# A nanobody against a phosphotransferase EIIB protein

The target is a phosphotransferase system EIIB component type 2/3 domain-containing protein from Bacillota.

Target sequence: MNRKPLVLVVCGAGTLTSVIASQGVEQGLKKRGITDVEIKVGRLDDIGRYADRITVLVASMNIRQKYDFPVINAISFLTGDEDGQERVVDKVADILKNK

Starting nanobody, numbered sequentially: EVQLVESGGGLVQAGGSLRLSCAASGFTSDLSVDGWYRQAPGKQRVVVASINIRGKGFYPDSVKGRFTISRDNAKNTVYLQMNSLKPEDTAVYYCAKALIYGDDVDEHWGQGTQVTVSS

Predicted complex (target, then binder):
Amino acid sequence: MNRKPLVLVVCGAGTLTSVIASQGVEQGLKKRGITDVEIKVGRLDDIGRYADRITVLVASMNIRQKYDFPVINAISFLTGDEDGQERVVDKVADILKNK
Amino acid sequence: EVQLVESGGGLVQAGGSLRLSCAASGFTSDLSVDGWYRQAPGKQRVVVASINIRGKGFYPDSVKGRFTISRDNAKNTVYLQMNSLKPEDTAVYYCAKALIYGDDVDEHWGQGTQVTVSS
């Protein structure tokens, strides 16, 4: 089944930090002309629910579990590191372009 | 031990305002993202405000323009100013602190304070 790419944005037990990261990723992708994408905010428990759909997992924390999809650390959105933020969006964009 | 204590909840009429406070203690790092969750009866707990290390606030569309998060680092206190309150804002509000240690984040939250908005 060919579905829109899914970017799942997660953090630990809550979603406090993933709201920040998801807004930053969405804006950064729009600036690069990438809008045909689904962006969801979730908890670690949601990874299993979406595992067959995830194109890239963006996490505002260290993820130690291994998955079949790329995992990008997005703590730069929490710290305000603008260069780091650009690097995160570039990594996500590259993954979305390469399918 | 990290402790977060909310205050400032209560009963308010629709259209009114409340300011919540969250006093934090028991940590050795000042690098944190702070925020507020709410949980309405029968609903999941959701984020209504976050503030990053540099002091920039982030909000979901449901409260954007009505809620404002702020932080006083000297007092280790985080505030949520809630304006133009609606009955749908009725919930238990929890403050939260996500402590940042390199690439790791350690998230803590308080016991909650009730906000009730009457029509």
């Amino acid at each position: 089944m060919n579905r829109k790419p899914l970017v799942l944005v997660v953090c630990g037990a809550g979603t406090l930090t993933s709201v920040i990261a998801s807004q930053g990723v969405e804006q950064g992708l729009k600036k690069r002309g990438i809008t045909d994408v689904e962006i969801k905010v979730g908890r670690l428990d949601d990874i299993g629910r979406y595992a067959d759909r995830i194109t890239v997992l963006v996490a505002s924390m260290n993820i130690r579990q291994k998955y079949d999809f790329p995992v990008i650390n997005a703590i730069s959105f929490l710290t305000g590191d603008e260069d780091g933020q650009e690097r995160v969006v570039d990594k996500v964009a590259d993954i979305l372009k390469n399918k | 031990e990290v402790q977060l204590v909310e205050s400032g909840g209560g009963l308010v009429q629709a259209g009114g305002s409340l300011r919540l406070s969250c006093a934090a203690s028991g940590f050795t790092s000042d690098l944190s993202v702070d925020g507020w969750y709410r949980q309405a009866p029968g609903k999941q707990r959701v984020v209504v405000a976050s503030i990053n290390i540099r002091g920039k606030g982030f909000y979901p569309d449901s409260v954007k323009g009505r809620f404002t998060i702020s932080r006083d680092n000297a007092k280790n206190t985080v505030y949520l100013q809630m304006n133009s309150l609606k009955p749908e804002d009725t919930a238990v509000y929890y403050c939260a602190k996500a402590l940042i240690y390199g690439d790791d984040v350690d998230e803590h939250w308080g016991q909650g304070t009730q906000v009730t908005v009457s029509s």

All structures and binding effects here are computed estimates, untested by experiment.

## The CDR2 and CDR3 contacts

How does binding shift, if at all, with valine in place of the binder's Ile53 and glycine in place of Asp103? Ile53 rests on target Leu78 and Thr79, and Asp103 on target Asn62.

Prediction: It shifts upward, and this variant becomes the current lead. Both positions keep their backbone hydrogen bonds, to target Leu78 and Asn62 respectively, though Gly103 gives up the packing. Smaller side chains may suffice, but neither substitution can be credited alone.

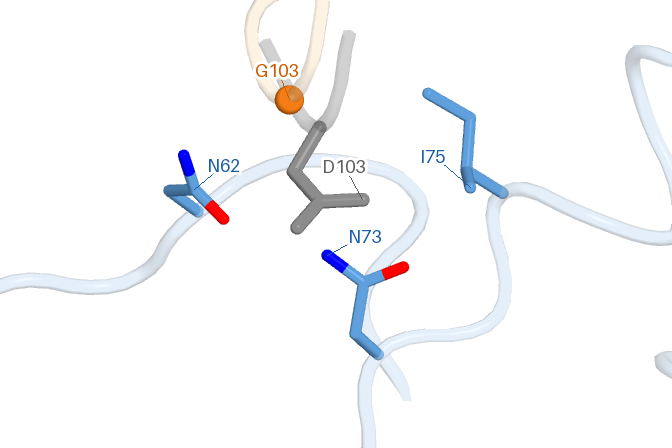
Glycine (new, orange) replaces Asp103 (old, gray) near target Asn62, Asn73 and Ile75 (blue). Dashes in these pictures mark polar contacts in a single prediction; a bond that most other predictions lack is treated as absent in the text.

Binder Val105 grazes several target residues, including Thr17 and Leu78. With leucine in its place, would binding suffer?

Prediction: No, it should hold steady, and the current lead stays. Leucine packs against both, but binder Ile100 loses target Leu78, so gains and losses may cancel.

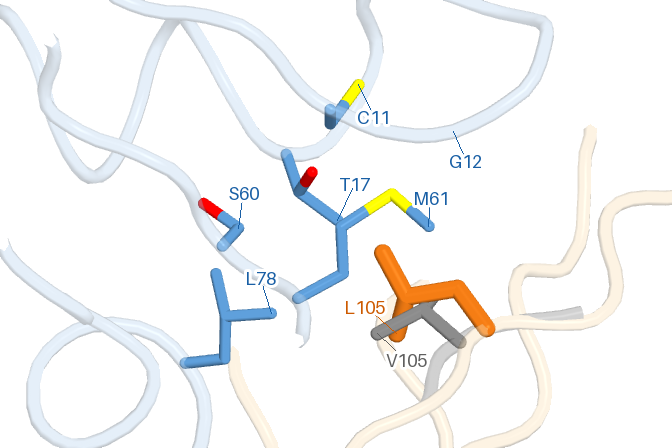
Leucine replaces Val105 near target Thr17, Met61 and Leu78.

Suppose the binder has asparagine in place of Leu31, leucine in place of Val105 and arginine in place of Glu107. Leu31 has no steady contact, Val105 has only glancing ones, and Glu107 leans on target Leu16. Is it a poorer binder?

Prediction: No, a better one is expected, and all three substitutions carry forward. Leu105 meets target Gly12, Ala13, Thr17 and Leu78, Arg107 hydrogen-bonds to the target's Ala13 backbone, and Asn31 finds no steady partner. Since leucine alone is neutral, the arginine may contribute, though its effect is not isolated.

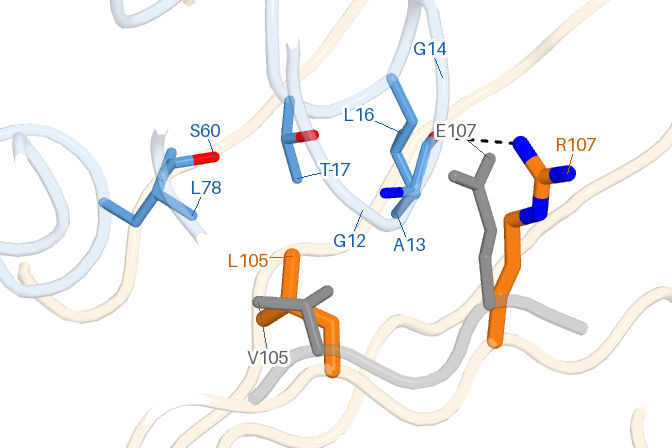
Leucine replaces Val105 and arginine replaces Glu107 near target Ala13, Leu16, Thr17 and Leu78.

Binder Val53 shares a backbone hydrogen bond with target Leu78 and touches target Thr79. Does leucine in its place do anything to binding?

Prediction: Yes, it weakens modeled binding. Leu53 keeps both contacts, but CDR3 loses its bond to target Asn62 and its packing on target Leu78. The extra bulk may disturb how the binder sits.

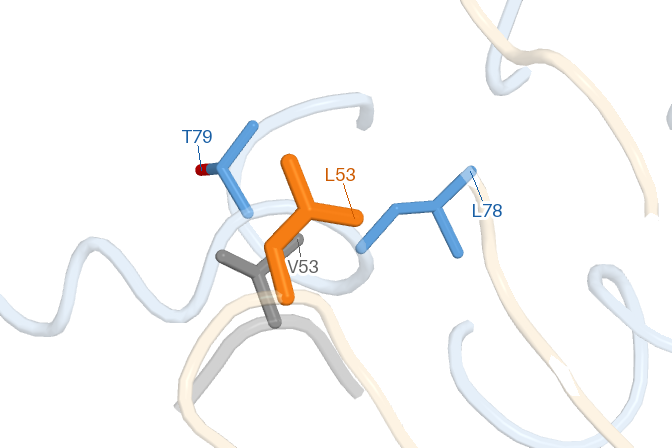
Leucine replaces Val53 beside target Leu78 and Thr79.

How does binding shift with tryptophan in place of Val53, threonine in place of Phe58 and valine in place of Arg107? On the target, Val53 contacts Leu78 and Thr79, Phe58 contacts Ile20 and Gln23, and Arg107 contacts Ala13.

Prediction: Computed binding shifts sharply downward. No reliable bound arrangement emerges, so contacts cannot show which substitution is responsible.

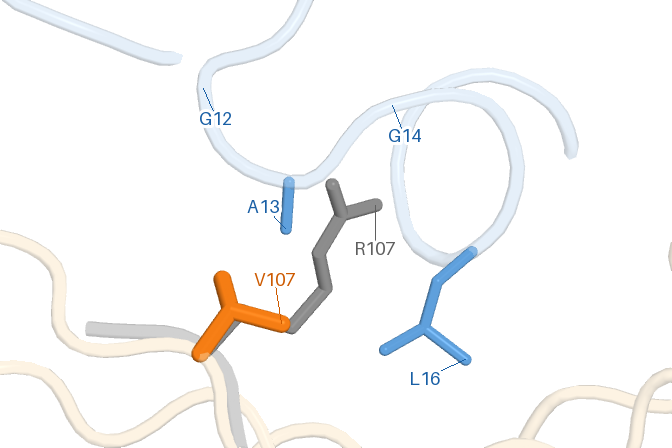
Valine replaces Arg107 near target Ala13 and Gly14, overlaid on the earlier pose.

With isoleucine back in place of binder Val53, which contacts target Leu78 and Thr79, would binding suffer?

Prediction: Yes, it is expected to suffer greatly. Ile53 adds packing on target Leu78, but binder Val47 and Ser50 lose theirs on target Thr15 and Leu16. One extra carbon may improve local contact at the expense of the wider fit.

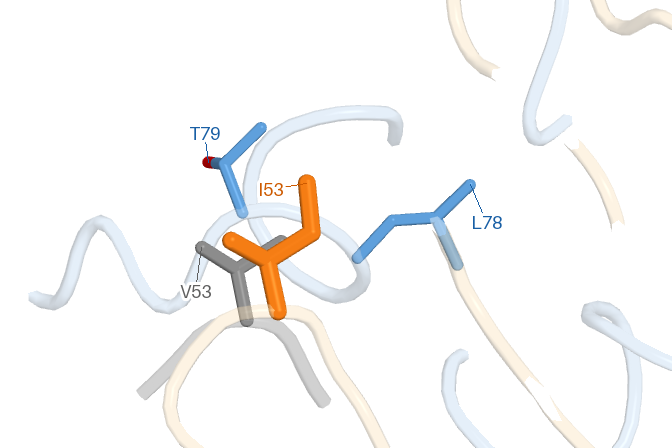
Isoleucine replaces Val53 beside target Leu78 and Thr79.

Suppose tryptophan stands in place of binder Leu105, which touches target Gly12, Ala13, Thr17 and Leu78. Does that make a poorer binder?

Prediction: Yes, a far poorer one in the model. Trp105 instead touches target Cys11 and Gly12 and bonds to the target's Ser60 backbone, while binder Tyr37 loses its bond to target Thr15. The ring seems too large for leucine's niche.

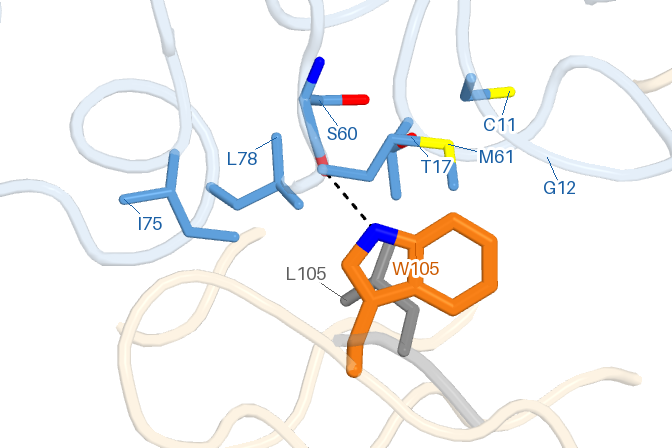
Tryptophan replaces Leu105 near target Cys11, Gly12, Ser60 and Leu78.

Does tryptophan in place of binder Val53, against target Leu78 and Thr79, do anything on its own?

Prediction: Yes, it greatly weakens computed binding. The binder cannot be placed with confidence, consistent with little room at this position.

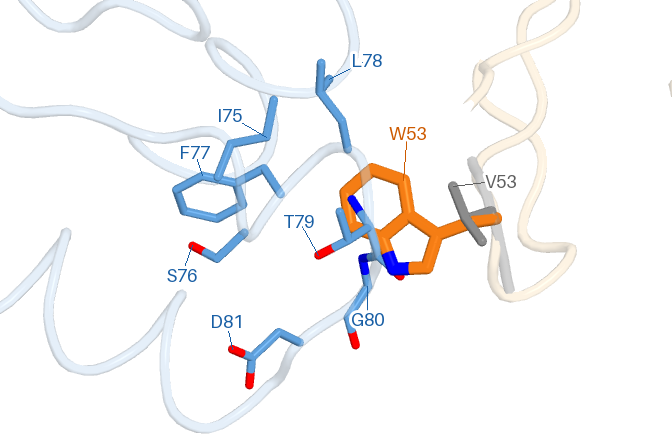
Tryptophan replaces Val53 near target Leu78, Thr79 and Gly80, overlaid on the earlier pose.

## CDR1 and the target helix around Leu16

Which way, if any, does binding shift with leucine in place of Val33, isoleucine in place of Ala98 and asparagine in place of Leu105? On the target, Val33 covers Leu16, Thr17, Ile20 and Leu78, Ala98 skims Ala13, Leu16 and Thr17, and Leu105 bridges the Gly12 loop and Leu78.

Prediction: It shifts steeply downward, with no dependable modeled complex. Crowding or lost hydrophobic contact could be responsible, but the substitutions cannot be separated.

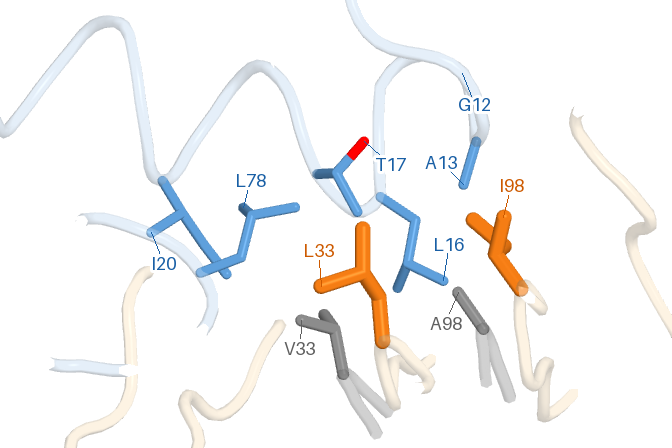
Leucine replaces Val33 and isoleucine replaces Ala98 near target Leu16, Thr17 and Ile20, overlaid on the earlier pose.

Binder Gly35 just brushes target Leu16. Would binding suffer with methionine in its place?

Prediction: Yes, modeled binding suffers badly. Met35 reaches target Ala13, but binder Val33 loses target Leu16, Thr17 and Ile20. The added side chain probably wedges the surfaces apart.

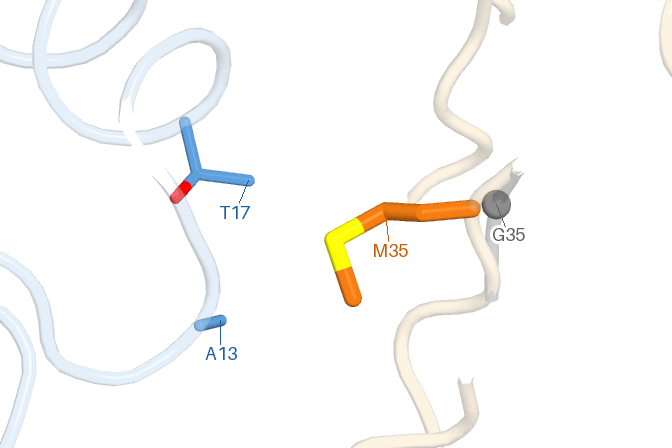
Methionine replaces Gly35 near target Ala13 and Thr17, with the earlier binder overlaid on the new pose.

Suppose leucine sits in place of binder Asp34, which scarcely reaches target Leu16. Is the binder poorer?

Prediction: Yes, it is expected to be much poorer. Leu34 still hardly meets that residue, while CDR3 loses contacts with target Ala13, Asn62 and Leu78 despite some new packing elsewhere. The effect looks indirect, perhaps acting through loop shape.

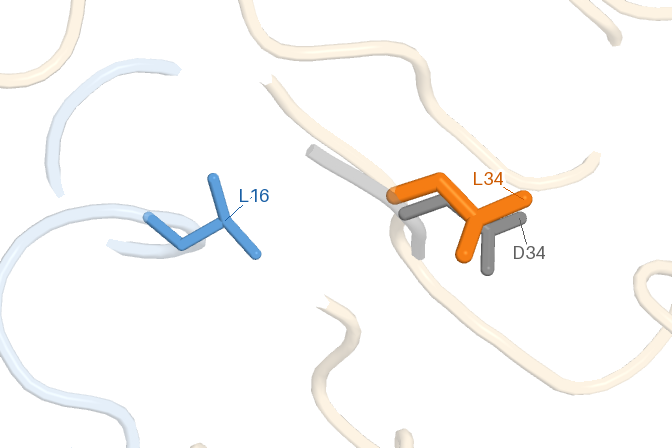
Leucine replaces Asp34 near target Leu16.

## Around the target's Ala13, Ile20 and Gly80

Does combining glutamate in place of Phe58, tyrosine in place of Gly103 and phenylalanine in place of Arg107 affect binding? Phe58 covers target Ile20 and Gln23, while Gly103 and Arg107 bond to the target backbone at Asn62 and Ala13.

Prediction: Yes, computed binding weakens greatly. Both new rings find packing partners, but Glu58 only grazes target Gln23, and the bond to target Ala13 disappears. Trading an aromatic ring for a charge beside the target's hydrophobic Ile20 may be part of the cost.

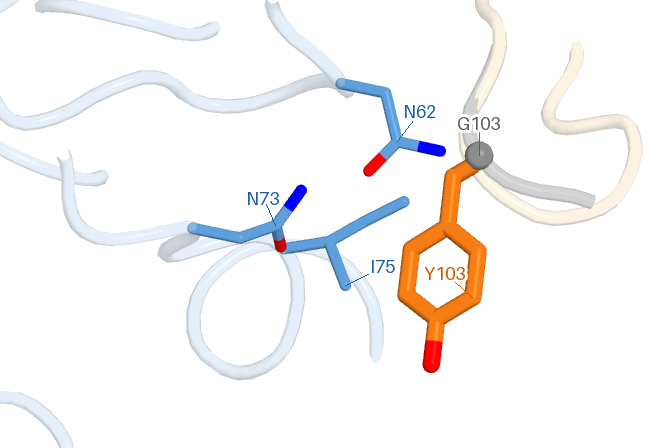
Tyrosine replaces Gly103 near target Asn62, Asn73 and Ile75.

How does binding shift with leucine in place of Arg54 and glutamine in place of Phe58? Arg54 touches target Gly80 and forms a salt bridge with target Glu82, while Phe58 lies on target Ile20 and Gln23.

Prediction: It shifts far downward, leaving no trustworthy modeled pose. Each variant lacking Phe58 fares badly, suggesting the ring matters, although none changes it alone.

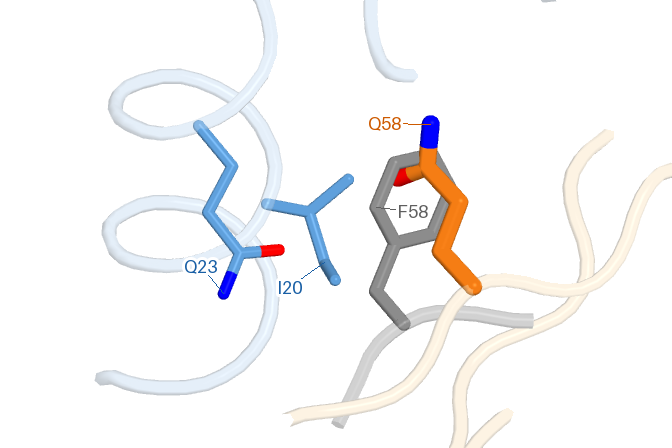
Glutamine replaces Phe58 beside target Ile20 and Gln23.

Would binding suffer with lysine in place of Arg54, glutamate in place of Leu105 and aspartate in place of Arg107? On the target, Arg54 contacts Gly80 and Glu82, Leu105 contacts Gly12, Ala13, Thr17 and Leu78, and Arg107 bonds to Ala13.

Prediction: Yes, it is expected to suffer. The binder changes position, with Lys54 touching target Gly80 and Asp107 bonding to the target backbone at Thr15 and Leu16, while binder Tyr37 loses both hydrogen bonds. Glu105 makes little contact, perhaps because a charge suits leucine's site poorly.

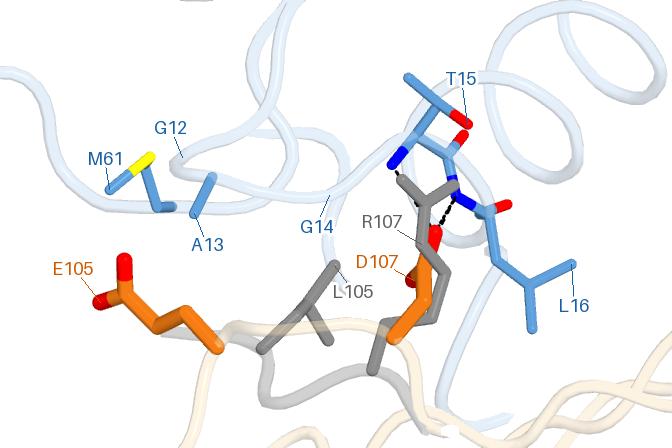
Glutamate replaces Leu105 and aspartate replaces Arg107 near target Gly12 through Leu16, with the earlier binder overlaid on the new pose.

Suppose the binder has arginine in place of Gly35, valine in place of Ser50 and leucine in place of Ile100. On the target, Gly35 skims Leu16, Ser50 bonds to the Leu16 backbone and touches Ile20, and Ile100 meets Ile75. Is it a poorer binder?

Prediction: Yes, far poorer in the model, with no reliable placement. Arginine may crowd the helix, and valine lacks serine's hydrogen-bonding hydroxyl, but neither cause is isolated.

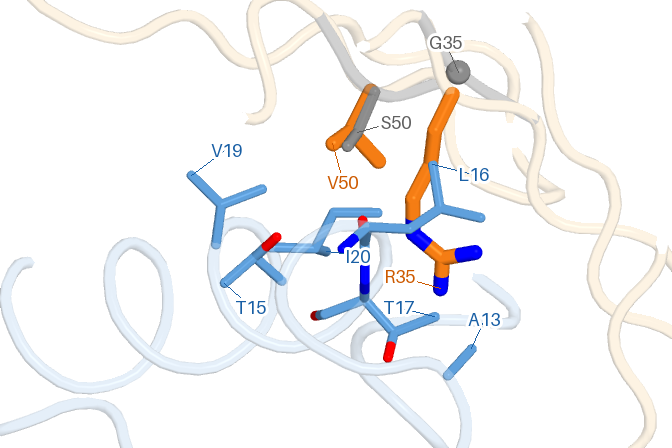
Valine replaces Ser50 and arginine replaces Gly35 near target Thr15, Leu16 and Ile20, overlaid on the earlier pose.

Binder Arg54 touches target Gly80 and pairs with target Glu82. Does lysine in its place, alone, do anything to binding?

Prediction: Yes, it strengthens modeled binding, and this variant becomes the current lead. Lys54 keeps the contact with target Gly80 but loses the salt bridge, so the contacts do not explain the gain.

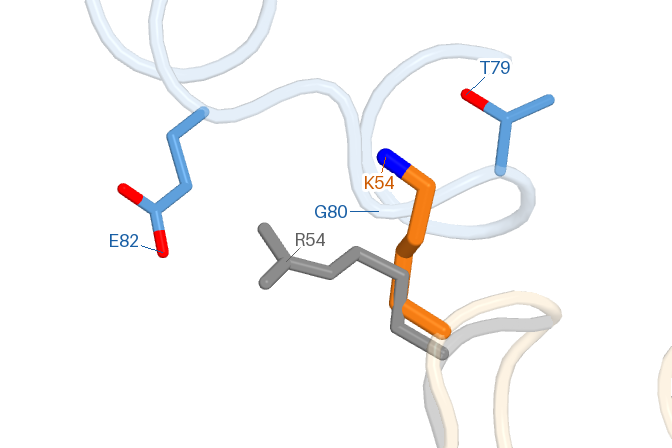
Lysine replaces Arg54 near target Thr79, Gly80 and Glu82.

## The whole interface

The best design carries Asn31, Val53, Lys54, Gly103, Leu105 and Arg107. It is predicted to bind far better than the start, with moderate confidence in the modeled interface.

Final sequence: EVQLVESGGGLVQAGGSLRLSCAASGFTSDNSVDGWYRQAPGKQRVVVASINVKGKGFYPDSVKGRFTISRDNAKNTVYLQMNSLKPEDTAVYYCAKALIYGGDLDRHWGQGTQVTVSS

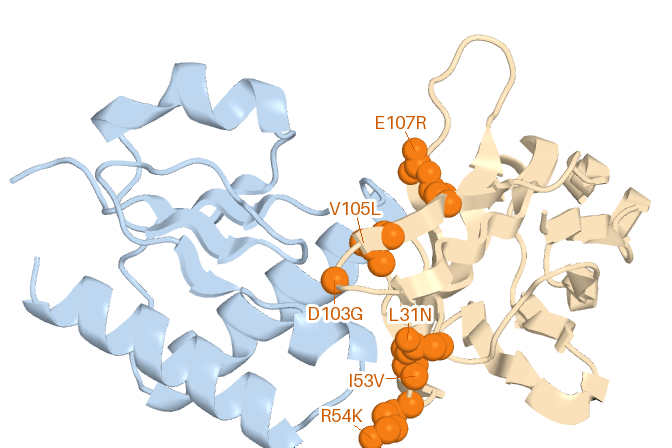
The final complex shows the target in pale blue and the binder in pale orange, with substituted side chains as orange spheres.

The predictions favor a close fit to the target's Thr15 to Gln23 helix and its Leu78 patch. On the binder, Val33, Val47 and Phe58 supply nonpolar packing, Tyr37 and Ser50 supply hydrogen bonds, and Gly35 appears to leave needed room. Position 53 does best with compact valine and position 54 with lysine. Position 105 accepts a medium-sized aliphatic side chain, alongside an Arg107 that reaches the target's Ala13 backbone.

The predictions disfavor added bulk at binder positions 35 and 53, tryptophan at 105 and leucine in place of Asp34. Combined substitutions also argue, less firmly, against polar residues at 58 or 105. A new local contact seems worth little when it displaces existing ones along the target helix.